Engineer: The target is a sulfocyanin-like C-terminal domain-containing protein from Alphaproteobacteria.

Target sequence: MRAFRLAFLLPLGSIALAATLSGSAMAASTVNVTLWDKGTNADMATNLGMNMGGSDMSKATMGVRAVPAAVKAGEVTFEVTNNSSETIHEMIVVPVHDAKSPLPYNEAENRVDEDAAGHLGEVSELDPGKAGALRLKLKPGKYLLFCNIPGHFANGMWTEVTVQ

Starting binder: MLKRIAKYKRYIRIGDDTYKVELAVYADGDFRRFYLRIFYVDLDGGIPVDEAVAAYIIDVDADGNVTVREQ

Predicted structure:
Amino acid sequence: MRAFRLAFLLPLGSIALAATLSGSAMAASTVNVTLWDKGTNADMATNLGMNMGGSDMSKATMGVRAVPAAVKAGEVTFEVTNNSSETIHEMIVVPVHDAKSPLPYNEAENRVDEDAAGHLGEVSELDPGKAGALRLKLKPGKYLLFCNIPGHFANGMWTEVTVQ
Amino acid sequence: MLKRIAKYKRYIRIGDDTYKVELAVYADGDFRRFYLRIFYVDLDGGIPVDEAVAAYIIDVDADGNVTVREQ
Repeated sequence: MRAFRLAFLLPLGSIALAATLSGSAMAASTVNVTLWDKGTNADMATNLGMNMGGSDMSKATMGVRAVPAAVKAGEVTFEVTNNSSETIHEMIVVPVHDAKSPLPYNEAENRVDEDAAGHLGEVSELDPGKAGALRLKLKPGKYLLFCNIPGHFANGMWTEVTVQ
Repeated sequence: MLKRIAKYKRYIRIGDDTYKVELAVYADGDFRRFYLRIFYVDLDGGIPVDEAVAAYIIDVDADGNVTVREQ
């Protein structure tokens, strides 16, 4: 006996699509970046850039310090200060796809070919004592922070940040 | 081999908003590659803050075919 009591017909027109917006699921991190040097009287190395053949980073007279050096994937804000007393510095962010490969380098300009290296953004030239910030959405991976003022990358002015 | 031909940077104001638009141009023979990056530019306590909005790689091959991909 087929029950006629199919009065349980759900009104399909009453099915509301509840779009729940889960706010703030993306991680947000800050990396404090210090651009530093030992003043203009020091000789600059020429082979201390990443994978340029030099290994004695104690000879670098310029550097990039990042704290922390590892953050969660998502929104990453780099807060950058130029701690030099005399020299303009900058910070460029590129991905590291192969940790053993050198970056594309423009020998005539004595600097990284930053767009070919995968330039994601920068804090442009900062006068001594000045600050700037860069906010990026970063996938998991390794990233290089470096100064691309001529000669500075080759003098060791870079560091790696891990995004995980 | 791709060679850098030019790099341009422009600040563009739209109402109260400021954007930085960067364009880098590379060529190899008749092949062209354009790197386009757009940042929103703000001041936070007098400190400039750049926020990435978009980044594209635009290739134009010898036949004029265009491909676009996010960087």

Analyst: All structures and outcomes here are computed, with no experimental confirmation.

Engineer: Would you keep or drop a K7Y+I47V mutant of the starting template?

Analyst: Drop it; predicted binding suffers badly. Binder Lys7, on strand 1, forms salt bridges with target Glu114 and Asp115, while Ile47, on strand 4, rests against target Ala131 and Gly132. Tyrosine removes the charge and valine shortens the side chain. No reliable complex emerges, and either edit could be responsible.

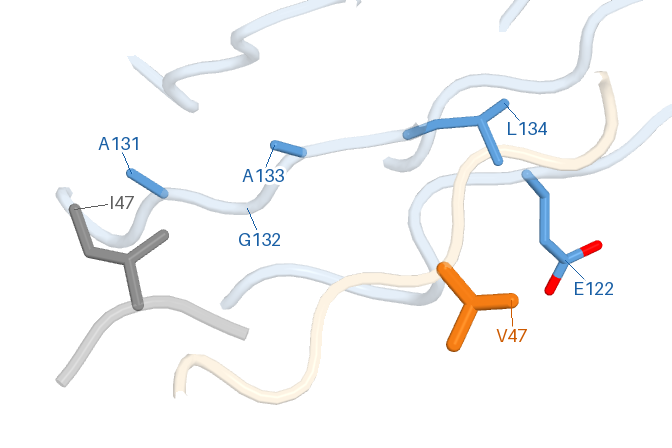
I47V overlaid on the template's pose near target Ala131 and Gly132, with the old side chain gray, the new orange and target residues blue. In every panel, a dashed line is a polar contact in that particular model; the text follows the consensus of the predictions, so the two can differ.

Engineer: Does A24S+V49T enhance affinity?

Analyst: No, predicted affinity is greatly diminished. In the template, Ala24 on strand 2 touches target Asp115, and Val49 on strand 4 touches target Ala133. Both gain hydroxyls, and the mutant cannot be placed with confidence.

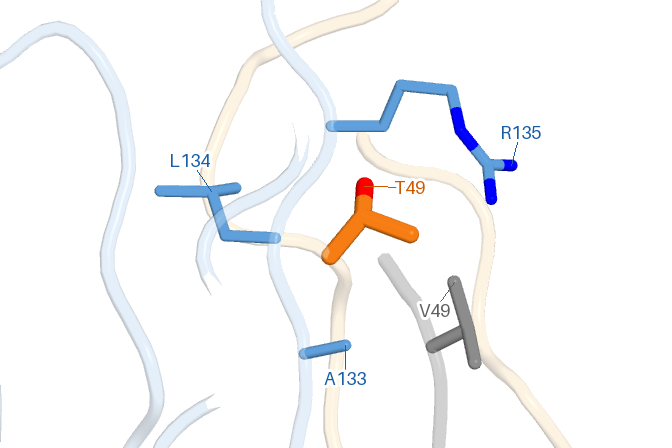
V49T overlaid on the template's pose near target Ala133, Leu134 and Arg135.

Engineer: What would you expect from V49T alone?

Analyst: Expect much weaker binding, again without a dependable pose. Threonine matches valine's shape but replaces a methyl with a hydroxyl, so the contact with target Ala133 probably needs to be nonpolar. This edit could account for the previous result by itself.

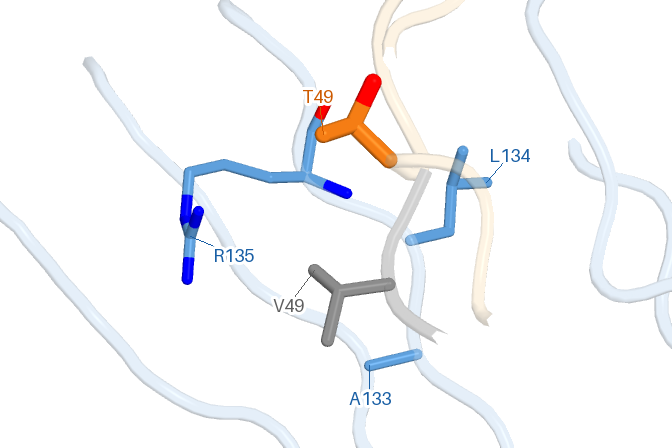
The lone V49T edit overlaid on the template's pose beside target Ala133.

Engineer: Keep or drop R4S?

Analyst: Either way; predicted binding hardly shifts. Binder Arg4, on strand 1, loses its salt bridge with target Glu109, and serine finds no lasting partner. That ion pair seems dispensable, so the template stays.

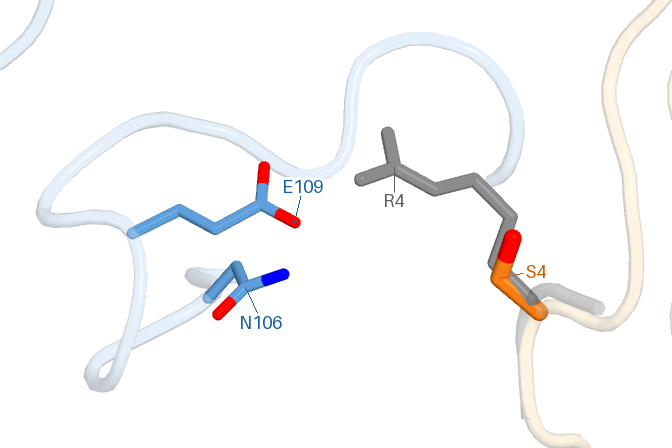
R4S near target Asn106 and Glu109.

Engineer: Does Y26R improve affinity?

Analyst: No, modelled affinity falls. Binder Tyr26, on strand 2, hydrogen-bonds to target Asp113 and lies against it and Asp115. Arginine offers just a salt bridge with Asp113. Binder Lys7 trades target Asp115 for Glu122, Lys9 bonds to target Ser124, and Gln71 leaves target Leu120. A ring against Asp115 may matter more than added charge.

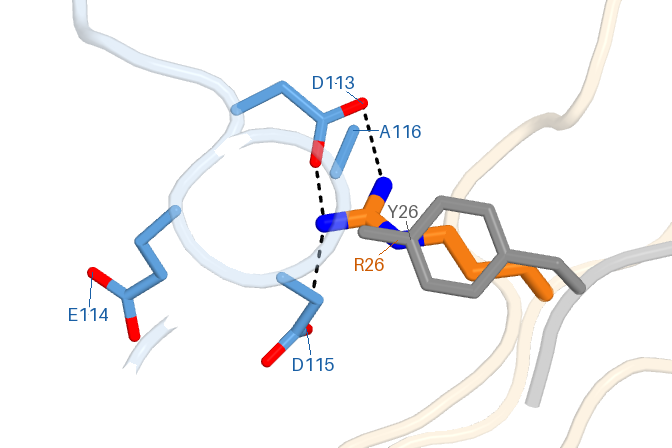
Y26R beside target Asp113 and Asp115.

Engineer: What should I expect from M1E+A24S+Y40R?

Analyst: Expect stronger binding; this becomes the template. Ser24 turns alanine's simple contact with target Asp115 into a hydrogen bond, and binder Tyr26 also bonds to that carboxylate. Binder positions 1 and 40 have no steady contact before or after. The gain comes despite lost salt bridges from binder Lys7 to Asp115 and Glu51 to target Arg135. Serine is a plausible contributor, but no edit is isolated.

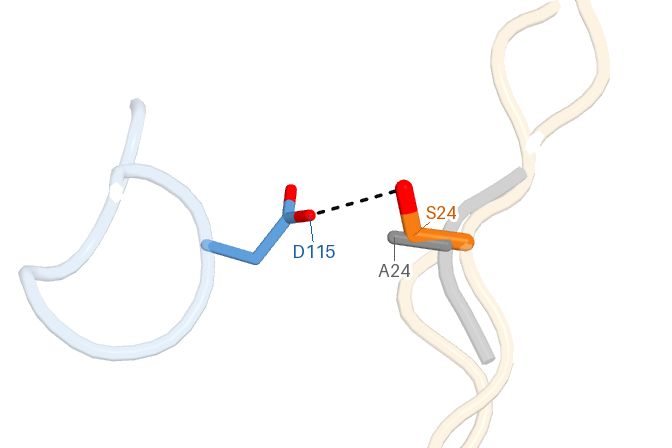
A24S beside target Asp115.

Engineer: Would you keep R40V?

Analyst: Drop it; predicted binding suffers severely, with no trustworthy pose. Binder Arg40, on strand 3, has no consistent target partner, so contacts don't explain this.

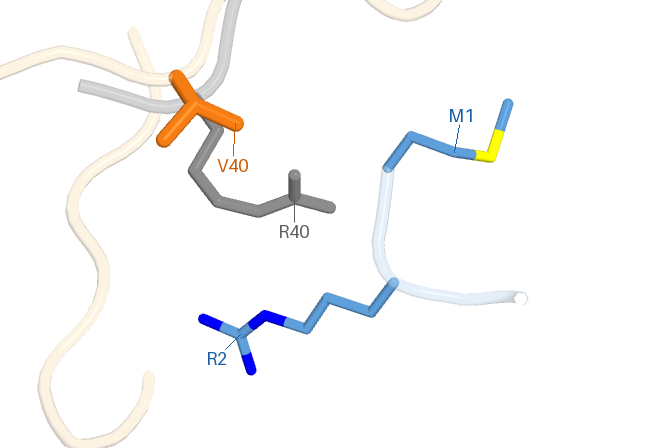
R40V overlaid on the template's pose near target Met1 and Arg2.

Engineer: Is affinity higher with P48V+V49Q+E51Q?

Analyst: No, the prediction is far lower, and the docking is uncertain. All sit on binder strand 4, which pairs with a target strand. Pro48 makes a backbone hydrogen bond with target Ala133, Val49 touches that alanine, and Glu51 lies against target Arg135. Removing Glu51's charge near target Glu75 might ease repulsion, but glutamine makes position 49 polar, as threonine did. The effects can't be separated.

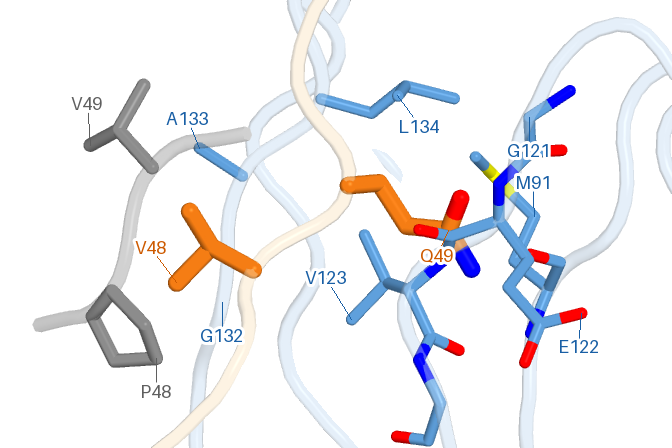
P48V and V49Q overlaid on the template's pose near target Gly132, Ala133 and Leu134.

Engineer: What would Y35N+Q71K do?

Analyst: Expect far weaker binding. Binder Tyr35, on strand 3, leans on target Asp115, and the terminal Gln71 hydrogen-bonds to the backbone of target Gly118 and His119. Asparagine removes the ring and lysine replaces the amide with a charge. Either might explain why no convincing complex forms.

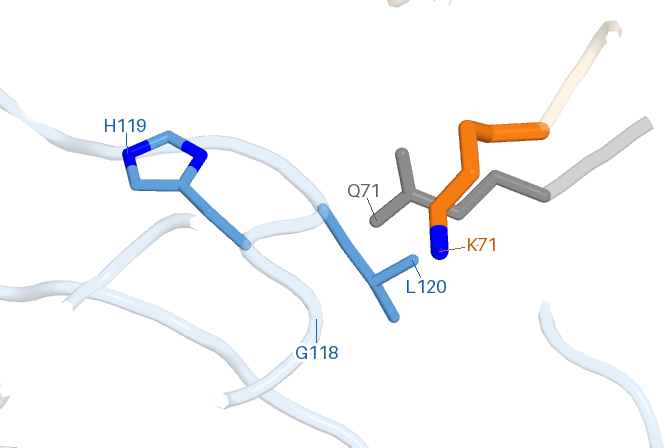
Q71K near target Gly118, His119 and Leu120.

Engineer: Keep or drop D17W?

Analyst: Keep it; predicted binding improves, making this the template. Neither aspartate nor tryptophan at this strand 2 position touches the target consistently, so the contacts leave the gain unexplained.

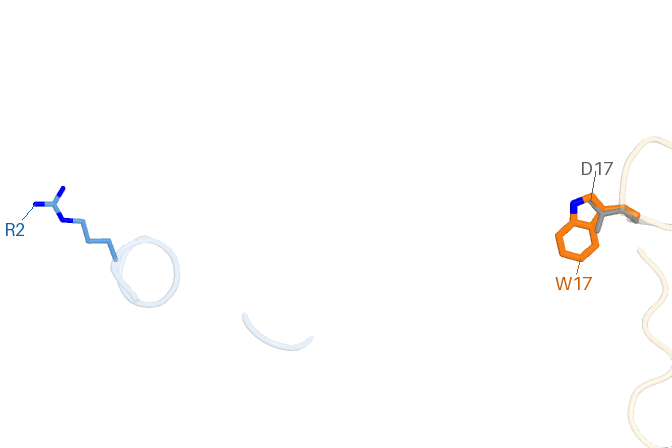
D17W near target Arg2.

Engineer: Does Y35F+P48I raise affinity?

Analyst: No, computed affinity drops sharply. Binder Phe35 still meets target Asp115, and Ile48 preserves the backbone bond to target Ala133, but binder Tyr26 loses its hydrogen bond to Asp115. Perhaps the missing hydroxyl matters, or proline's rigidity helps position strand 4.

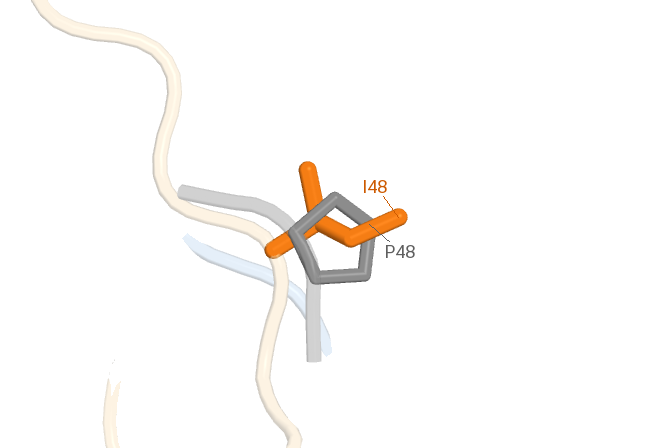
P48I with the earlier binder overlaid on the new pose, and no target residue close enough to draw.

Engineer: What do you expect of Y26H+D42F?

Analyst: Expect much stronger binding; this is the new template. Binder His26 gives up tyrosine's contacts with target Asp113 but still touches and hydrogen-bonds to Asp115, fitting the idea that a ring helps there. Phe42, on strand 3, grazes target Arg135, where aspartate had no steady contact, and binder Glu51 regains its salt bridge with that arginine. Binder Glu22 no longer sits near the like-charged target Glu122, though binder Arg37 loses its hydrogen bond to target His119. Neither edit can take sole credit.

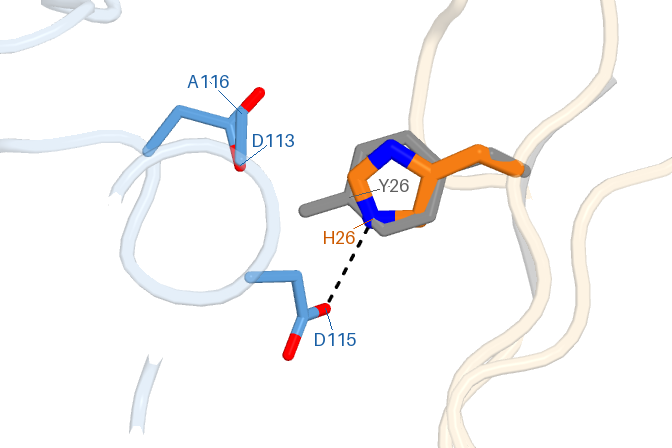
Y26H beside target Asp113, Asp115 and Ala116.

Engineer: Would you keep Y35F by itself?

Analyst: Either way; predicted binding is about level, and the template stands. Phenylalanine lies against target Asp115 as tyrosine does, and binder Ala52 picks up contact with target Leu136. The hydroxyl looks unnecessary. That casts suspicion on P48I in the earlier pair, although the template has since changed.

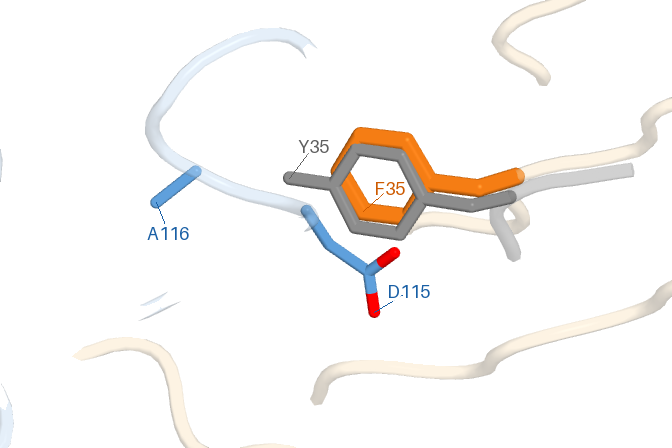
Y35F beside target Asp115 and Ala116.

Engineer: Does Y35R+I47Q+Q71L enhance affinity?

Analyst: No, predicted affinity is much diminished. Binder Arg35 still touches target Asp115 and bonds to its backbone, while binder Arg4 and Lys7 gain salt bridges to it. However, Ser24 and His26 lose their hydrogen bonds there. Gln47 retains target Ala131 but loses Gly132, and Leu71, lacking glutamine's amide, only brushes target His119 and Leu120. Extra salt bridges apparently don't make up for these losses.

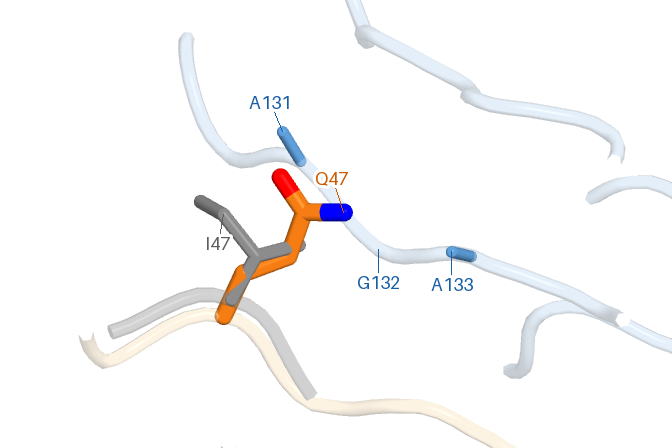
I47Q near target Ala131, Gly132 and Ala133.

Engineer: What would you expect from I12V?

Analyst: Expect roughly unchanged binding, so the template stays. This trims a methyl on binder strand 1, where neither residue steadily contacts the target.

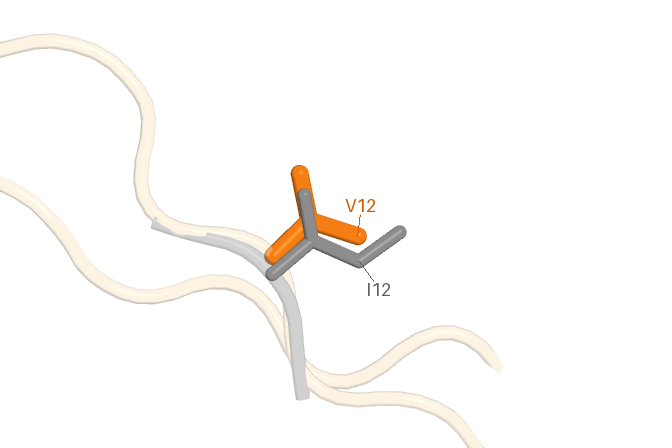
I12V, with no target residue close enough to draw.

Engineer: Keep or drop F39N+V49E?

Analyst: Drop it; modelled binding suffers heavily, and no pose is credible. Binder Phe39, on strand 3, covers target Gly121, whose lack of a side chain leaves room for a ring. Asparagine removes that ring, while glutamate puts a charge beside target Ala133. The result fits a nonpolar preference at position 49, but leaves Phe39's share unknown.

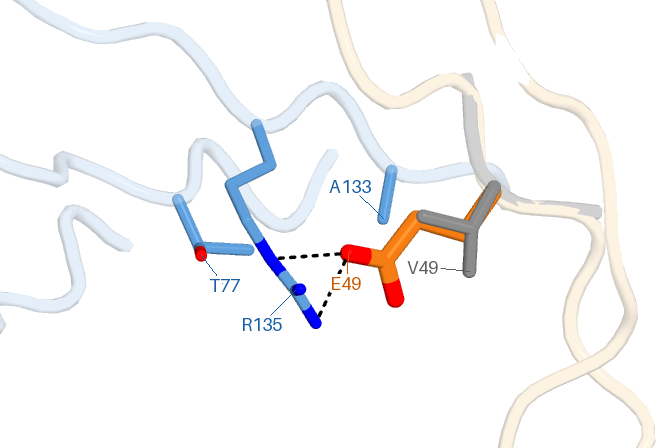
V49E near target Thr77, Ala133 and Arg135.

Engineer: Is affinity enhanced by K7R+Y35D+R37A?

Analyst: No, it is predicted to be far lower. All the edited positions lose steady contact: Lys7's salt bridge with target Glu114, Tyr35's contact with target Asp115, and Arg37's salt bridge with Asp115 and contact with target His119. The binder shifts, and although its Arg4 reaches Asp115, Ser24 and His26 stop hydrogen-bonding there. Adding an acid and removing a base beside this acidic helix plausibly both hurt.

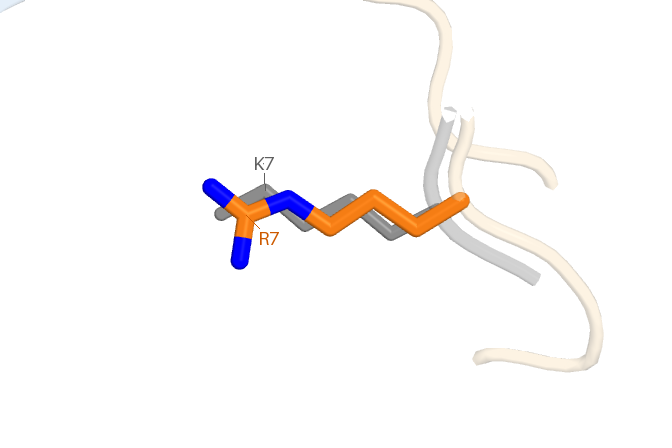
K7R with the earlier binder overlaid on the new pose, and no target residue close enough to draw.

Engineer: Which design comes out best?

Analyst: The one carrying M1E+D17W+A24S+Y26H+Y40R+D42F. It has a confidently modelled interface and is predicted to bind far better than the start.

Its sequence: ELKRIAKYKRYIRIGDWTYKVELSVHADGDFRRFYLRIFRVFLDGGIPVDEAVAAYIIDVDADGNVTVREQ

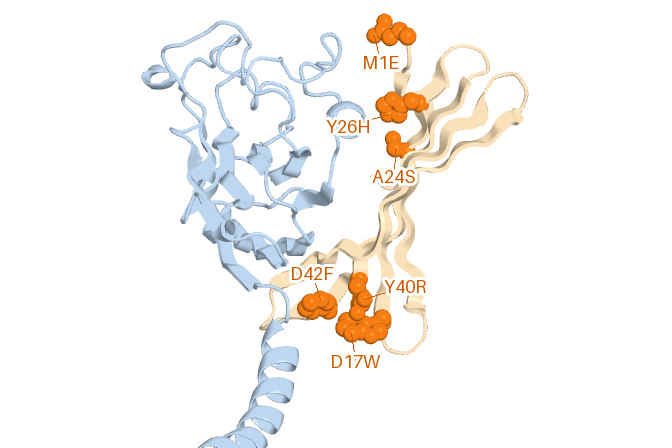
The whole final complex, with the target pale blue, the binder pale orange and side chains that differ from the start as orange spheres.

Engineer: What does this target want from a binder?

Analyst: The predictions favor two main anchors. One is strand pairing, with the backbone of binder Pro48, Asp50 and Ala52 bonding to target Ala133 and Arg135. Alongside it, they favor nonpolar Val49 and, less certainly, Ile47 and Pro48, with Glu51 meeting Arg135.

The other surrounds target Asp115: a small hydrogen-bond donor at binder position 24, a hydrogen-bonding ring at 26, tyrosine or phenylalanine at 35, and arginine at 37. Binder Lys7 near target Glu114, Phe39 over Gly121 and Gln71 by Gly118 and His119 look worth retaining, though none is changed alone. Phe42 arrives with the large predicted gain, while Trp17 helps and Val40 hurts for unclear reasons.

The predictions advise against polar side chains at binder position 49, arginine at 26, and trading hydrogen bonds around target Asp115 for extra salt bridges.